Mutating a nanobody against LYR motif-containing protein 5

The target is LYR motif-containing protein 5 from Wallemia ichthyophaga, or possibly one domain of it: MTNQNQRHAAIRLYKELHRIGRDYPNPRYEFHHKLRGMFENPQQISDKLKFLEYIKKETLSLISLAKYREMKRRYGSS

The binder is a nanobody that sits on a mostly helical site, and it starts as: QVQLQESGGGLVQAGGSLRLSCAVSGSIISIYMVDWYRQAPGKQRELVASLDDDGDTDYADSVKGRFTITRDNAKNTVYLQMNSLKPEDTAVYYCHALIENLAAGGGVGTYWGQGTQVTVSS

This is the structural model for those sequences.
Amino acid sequence: MTNQNQRHAAIRLYKELHRIGRDYPNPRYEFHHKLRGMFENPQQISDKLKFLEYIKKETLSLISLAKYREMKRRYGSS
Amino acid sequence: QVQLQESGGGLVQAGGSLRLSCAVSGSIISIYMVDWYRQAPGKQRELVASLDDDGDTDYADSVKGRFTITRDNAKNTVYLQMNSLKPEDTAVYYCHALIENLAAGGGVGTYWGQGTQVTVSS
């Protein structure tokens, strides 16, 4: 990927993470504060791309687990 | 130099309305996302609303249906329309943005405004 392509991918990831972070299961984690911190140093954006993709996968997994637990509580037997 | 300046705060009775403005100035290539945060005394800063450059919006549950974020690209200004205001909405409201600037060696960074006070009395 070129530096411009990596920057555009990182910006897209920021927007996606910002949106899904609202549903982060632990509000004391301060998800948006941590996300903003990742973009304070623009020289490191390309180095952070893999890490940002990892954070996205982990965050979606945690959100999915929380939704699964809610579905089991509401409609299933524990 | 990229600068964010909030305005439109003030004192309003419960049930009233205010519109906050965030004017973005300086050498700007793109504004990718704008957020409104608020901070009441003794509390942590809370994300209230966001709007990205694709037009996608998001709101805290406590303000959904009452607050609307919009953007005027021609003026580089973002608005927060606040209706049906409650005393618990009392806070300093901060504008925040992810911006790509034009400066030599320019890049993408985050910027904060100085804040504007909103006070809702009963």
């Amino acid at each position: 990927m070129t530096n411009q392509n990596q920057r555009h991918a990182a910006i897209r990831l920021y927007k996606e993470l910002h949106r899904i972070g609202r549903d982060y299961p632990n509000p004391r984690y301060e998800f948006h504060h941590k996300l903003r911190g990742m973009f304070e140093n623009p020289q490191q954006i390309s180095d952070k791309l893999k890490f940002l993709e990892y954070i996205k996968k982990e965050t979606l997994s945690l959100i999915s687990l929380a939704k699964y637990r809610e579905m089991k509580r509401r409609y299933g037997s524990s | 130099q990229v600068q964010l300046q909030e305005s439109g705060g003030g004192l309003v009775q419960a049930g009233g309305s205010l519109r906050l403005s965030c004017a973005v100035s300086g050498s700007i290539i793109s504004i990718y996302m704008v957020d409104w945060y608020r901070q009441a005394p003794g509390k942590q800063r809370e994300l209230v609303a966001s709007l990205d450059d694709d037009g996608d919006t998001d709101y805290a549950d406590s303000v959904k249906g009452r607050f609307t974020i919009t953007r005027d690209n021609a003026k580089n200004t973002v608005y927060l329309q606040m209706n049906s205001l409650k005393p618990e909405d009392t806070a300093v409201y901060y504008c925040h943005a992810l911006i790509e600037n034009l400066a030599a060696g320019g890049g993408v960074g985050t910027y904060w405004g100085q804040g504007t006070q909103v006070t809702v009395s009963s």

Numbering runs sequentially along each chain and follows no antibody scheme. The target site is rich in basic residues (R7, K15, R19, R22, R36) and histidines (H8, H18, H32). It also offers the nonpolar surfaces of I11, Y14, F39 and I45, along with acidic E40 and, on a loop, E30. All structures and effects described here are predictions from a structural model, plausible but untested by experiment. Each round mutates the best design so far, called the parent.

Round 1 makes D35T, D56N, V108A and T110V, and the set is predicted to weaken binding greatly. In the parent, D35 in CDR1 hydrogen-bonds to target H18, and D56 in CDR2 grazes target R19. In CDR3, V108 rests against target R7 and I11, while T110 brushes target R36, F39 and E40. The variant cannot be placed reliably on the target, so its contacts are unknown and no single mutation can be blamed.

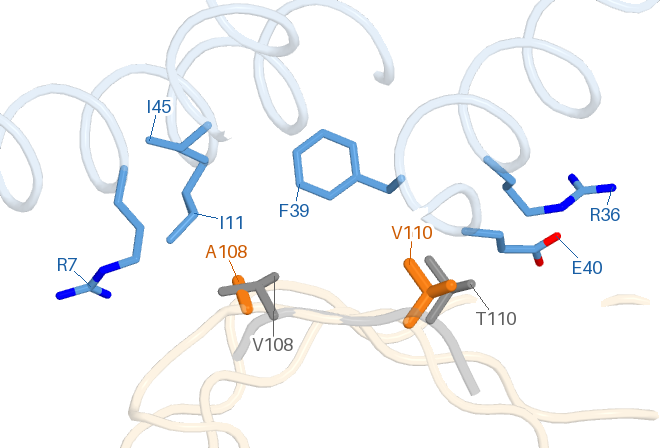
Binder V108A and T110V near target R7, I11, R36, F39 and E40, with old side chains gray, new ones orange and target residues blue. Here and below, any dashes link polar atoms that lie close in one sampled model; the text goes by what most predictions agree on, which may be fewer bonds.

Round 2 tries D53A, T57G, L98D and V108D, which together are predicted to be harmful. Binder D53 loses the charge it pairs with target K15, and T57, at the edge of target R19, loses its side chain. L98, which lies against target Y14 and F39, turns acidic along with V108. Putting carboxylates on nonpolar surface is probably costly, though no dependable pose is available to check this.

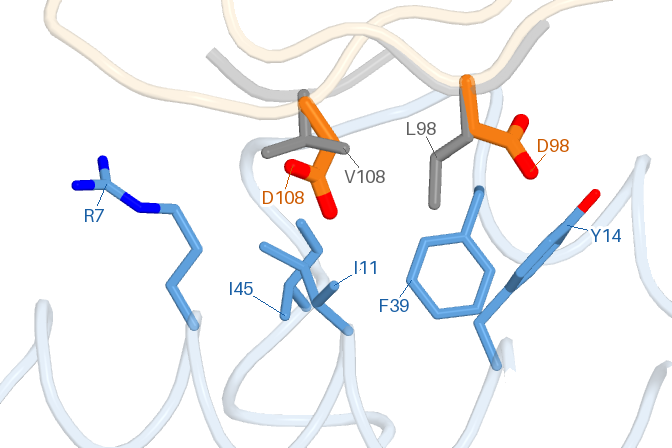
Binder V108D and L98D laid onto the parent's pose, with target R7, I11, Y14 and F39.

Round 3 combines I28S, M33E, V108I and T110S, and is predicted to be very harmful. Binder I28 has no lasting contact, and the CDR3 changes at V108 and T110 are chemically mild. M33 in CDR1 nestles against target Y14, K15 and H18, where a glutamate would give up nonpolar contact. That makes M33E a suspect, but it is not tested alone and the variant's placement is uncertain.

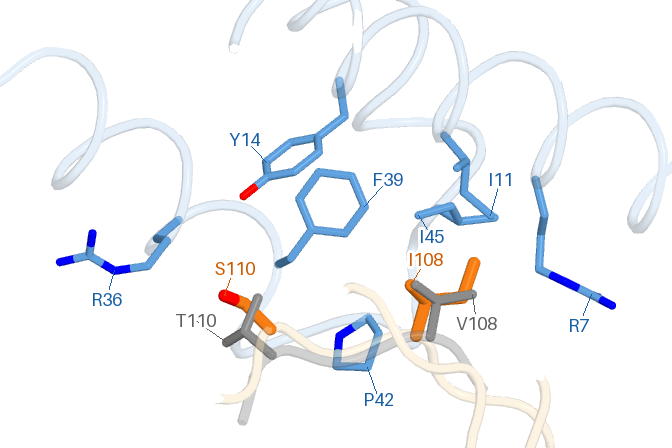
Binder V108I and T110S among target R7, I11, Y14, R36 and F39.

In round 4, D35H and L98Y are predicted to weaken binding sharply. Both put rings where the parent has smaller side chains, with D35 bonded to target H18 and L98 fitted against target Y14 and F39. Crowding or loss of the hydrogen bond could explain why the model finds no convincing complex.

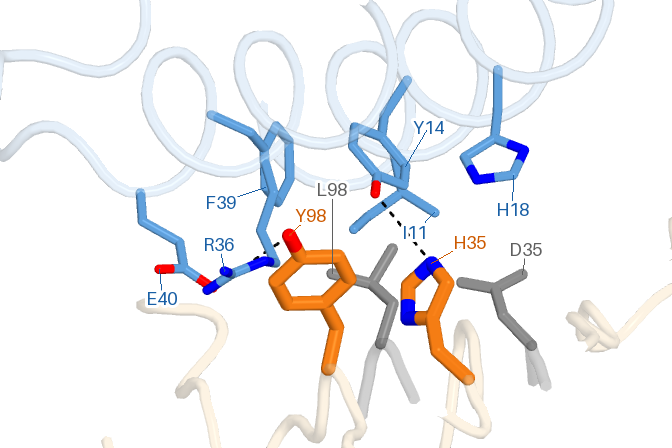
Binder L98Y and D35H with target I11, Y14, H18, R36 and F39.

Round 5 brings D35L, S50N, D52L and T110N, a group predicted to be strongly harmful. Leucine cannot keep the hydrogen bond from binder D35 to target H18, and at binder position 52 it removes an acid beside target K15. S50 and T110 make only glancing contacts in the parent. With no trustworthy structure for the variant, the effects cannot be separated.

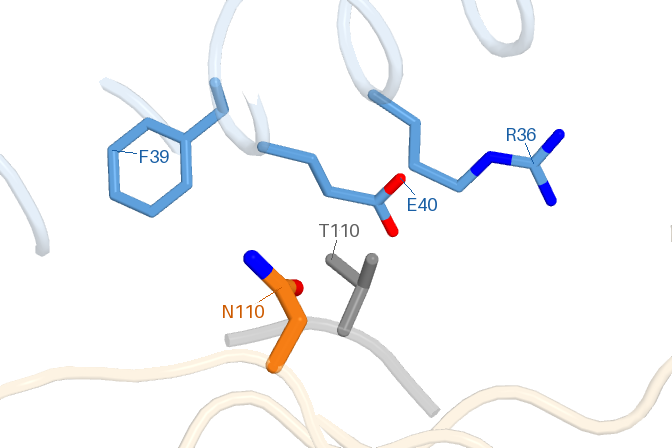
Binder T110N beside target R36, F39 and E40.

Round 6 makes T110K alone, which is predicted to weaken binding greatly. The parent's threonine only skims target R36, F39 and E40, yet the lysine variant has no settled pose. Lysine could in principle pair with target E40, but it may be too long for the space or be repelled by target R36. A light contact does not mean that a position is free to change.

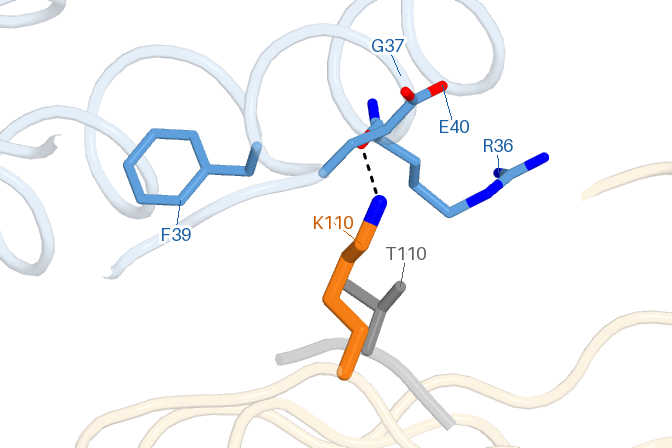
Binder T110K with target R36, G37, F39 and E40.

Round 7 tests S50N by itself, and it is predicted to be very harmful. Binder S50, in CDR2, just reaches target H18, next to which binder D35 also sits. The larger amide may disturb that arrangement, although its contacts cannot be modelled with confidence. This mutation could have been enough to sink round 5, which does not clear the others in that group.

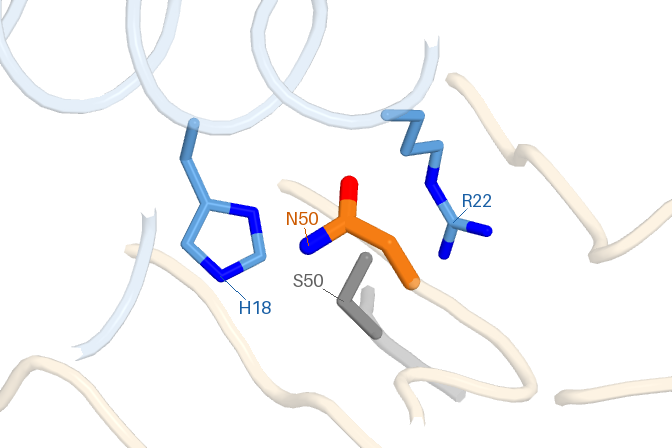
Binder S50N near target H18 and R22.

Round 8 pairs H96Y with G107D, and the pair is predicted to strengthen binding. In CDR3, Y96 keeps the histidine's contact with target R36 and adds a hydrogen bond to target E40, plausibly through its longer reach. Binder position 107 has no stable contact before or after. Nearby, the binder's G106 backbone now bonds to target R7, and T110 settles against target F39 and bonds to E40. The loop as a whole seems better seated, though either mutation could be responsible. Both are carried forward in the new parent.

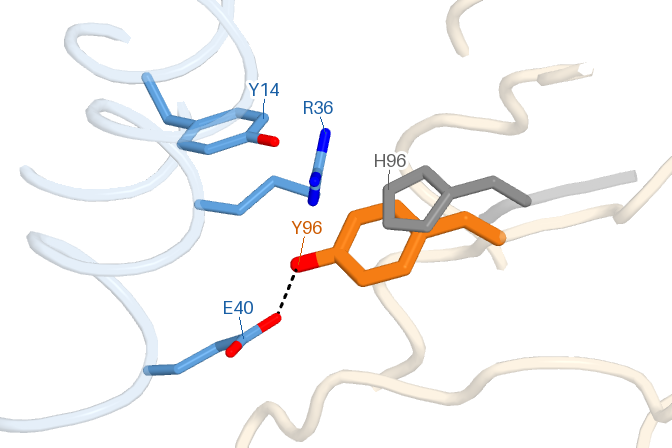
Binder H96Y with target Y14, R36 and E40.

Round 9 introduces S50V, which is predicted to be harmful. Valine presses on target H18 where serine hardly reached it, and binder Y96 gains a hydrogen bond to target Y14. These added contacts do not explain the loss. Since asparagine and valine both fare worse, the position may need serine's small size or its hydroxyl. The parent keeps S50.

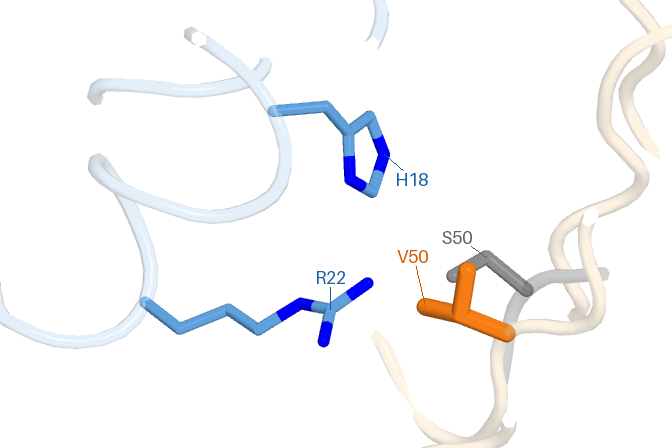
Binder S50V beside target H18 and R22.

In round 10, D56W and T110R are predicted to weaken binding severely. The parent's T110 lies on target F39 and hydrogen-bonds to E40, while D56 is at the fringe of target R19. Both replacements are bulky and make the binder more positive against a basic site, and no reliable pose emerges. The result echoes T110K, though the tryptophan may share the blame.

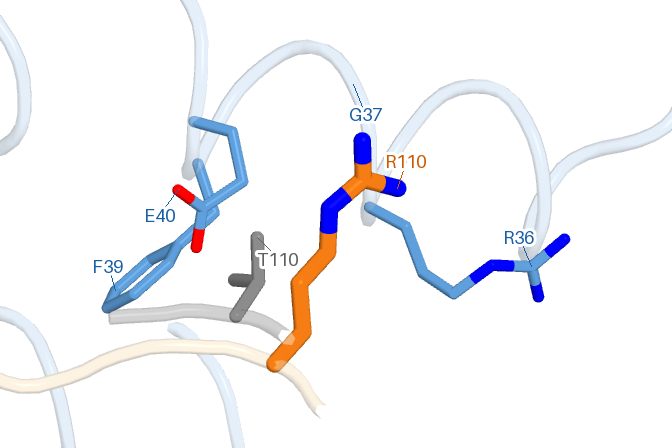
Binder T110R among target R36, G37, F39 and E40.

Round 11 makes M33T, predicted to be very harmful. The parent's methionine spans target Y14, K15 and H18. Threonine is shorter, more polar and branched close to the backbone, so it probably cannot fill the same space. The model gives no firm placement for this variant.

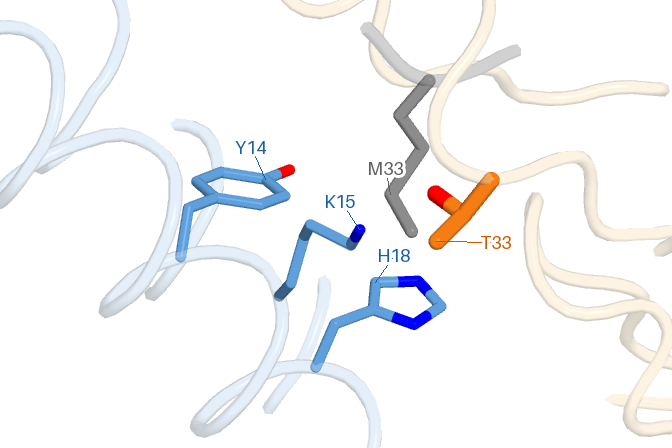
Binder M33T facing target Y14, K15 and H18.

Round 12 tries Y32W, which is predicted to be harmless, leaving binding about the same. In CDR1, tryptophan keeps the tyrosine's contact with target I11 and extends to target H8. Either aromatic ring seems to serve, but the extra contact brings no clear benefit and the parent keeps Y32.

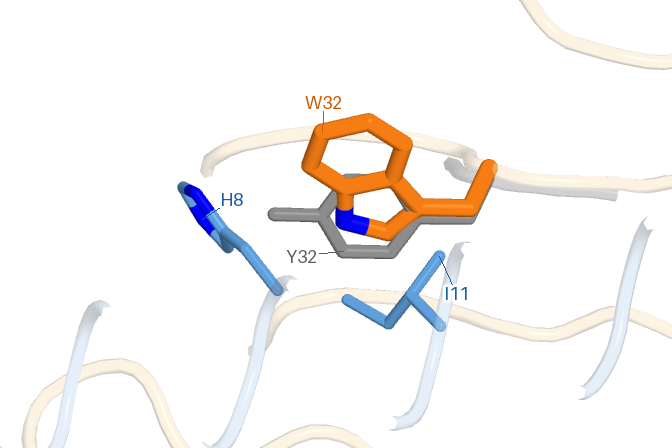
Binder Y32W next to target H8 and I11.

Round 13 combines I29L, M33R, Y96H and D107P, and is predicted to weaken binding greatly. Binder I29 and D107 make no persistent contacts, while Y96 touches target R36 and bonds to E40. Arginine at binder position 33 would bring a positive charge up to target K15, and proline could reshape CDR3. Both explanations remain guesses, because the variant has no credible pose.

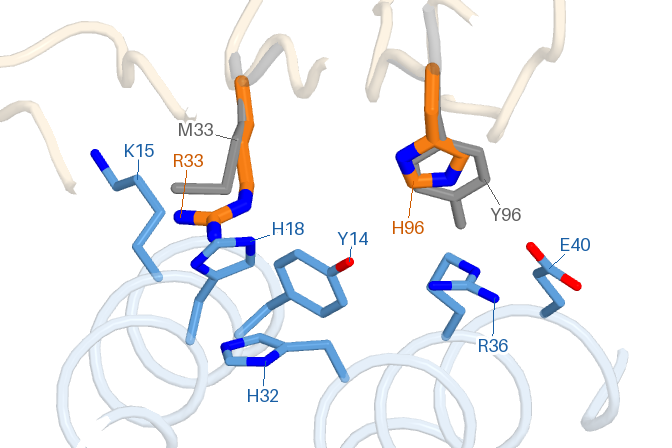
Binder M33R and Y96H laid onto the parent's pose, with target Y14, K15, H18, R36 and E40.

Round 14 makes M33L, and it is predicted to be helpful. Leucine stays against target Y14 and H18 but lets go of K15. Elsewhere, binder Y96 gains a hydrogen bond to target Y14, L98 reaches target I11, and E100 bonds to target H8, while framework L47 leaves target H18. A compact nonpolar side chain may let the neighbouring surfaces fit more closely, which would also agree with the poor showing of variants carrying threonine, glutamate or arginine here. This design becomes the parent.

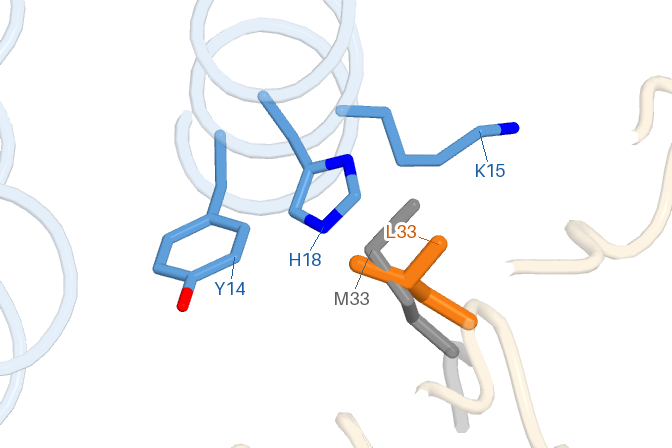
Binder M33L with target Y14, K15 and H18.

In round 15, D53Y and D56Q are predicted to be strongly harmful. The parent's D53 forms a salt bridge with target K15, and D56 lies just within reach of target R19. The variant cannot be positioned with any certainty. Removing negative charge from CDR2 opposite these basic residues is a likely cause, though the bulk of tyrosine may also matter.

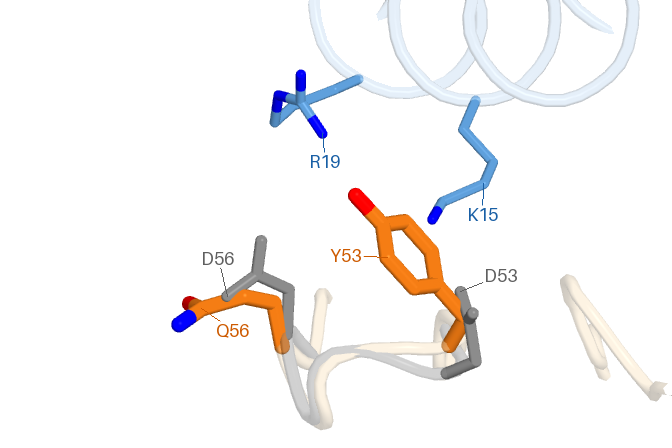
Binder D56Q and D53Y laid onto the parent's pose, near target K15 and R19.

Round 16 makes I28S, I29L, Y96H and G109A, which together are predicted to strengthen binding. Binder positions 28 and 29 remain without regular target contact. The restored H96 still leans on target R36 but lacks the tyrosine's bond to target Y14, and the binder's G106 backbone loses its bond to target R7. A109 lightly meets target F39 and E40, where glycine grazed only F39. The contacts do not account for the gain, which might come from loop shape. All four mutations are kept.

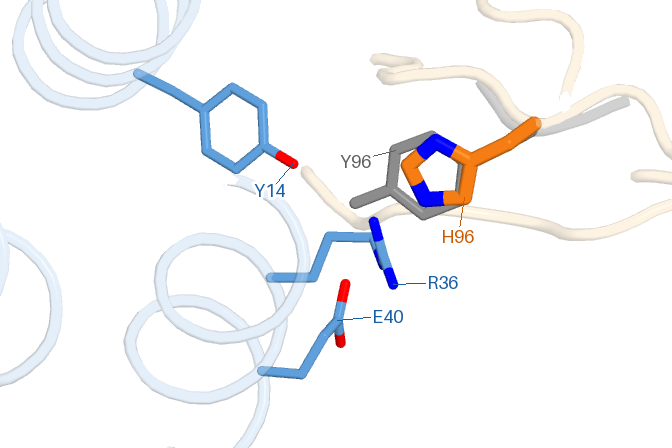
Binder Y96H beside target Y14, R36 and E40.

The round 16 design is the best overall, with a confidently modelled interface and far stronger predicted binding than the start. It carries I28S, I29L, M33L, G107D and G109A: QVQLQESGGGLVQAGGSLRLSCAVSGSSLSIYLVDWYRQAPGKQRELVASLDDDGDTDYADSVKGRFTITRDNAKNTVYLQMNSLKPEDTAVYYCHALIENLAAGGDVATYWGQGTQVTVSS

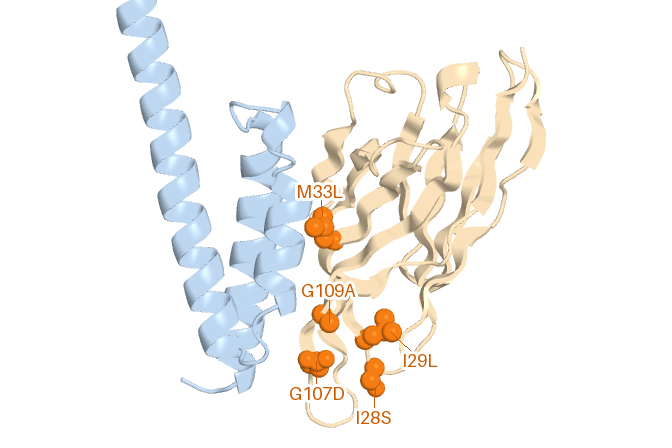
The whole final complex, with the target pale blue, the binder pale orange and side chains that differ from the start as orange spheres.

Against this target, the predictions favor a snug nonpolar centre bordered by acids. Binder L33 covers target Y14 and H18, and leucine there is the only mutation predicted to help on its own. Binder L98 and V108 cover target I11 and F39, and either tyrosine or tryptophan at position 32 rests on target I11. Around them, binder D53 and D54 pair with target K15, D56 and D58 with target R22, and E100 with target R7, while D35 hydrogen-bonds to target H18. Binder T110 suits its place against target Y14, F39 and E40, offering both a small nonpolar surface and hydrogen bonding. Target R36 is met by histidine or tyrosine at binder position 96 and by framework Y37 and W112, which were never varied.

The predictions most clearly disfavor threonine at binder position 33, asparagine or valine in place of S50, and lysine at 110. On the less direct evidence of grouped mutations, they also disfavor stripping acids from CDR1 and CDR2 or putting charge into the nonpolar centre. Extra contact alone is a poor guide, since it accompanies predicted gains, a loss and no change alike.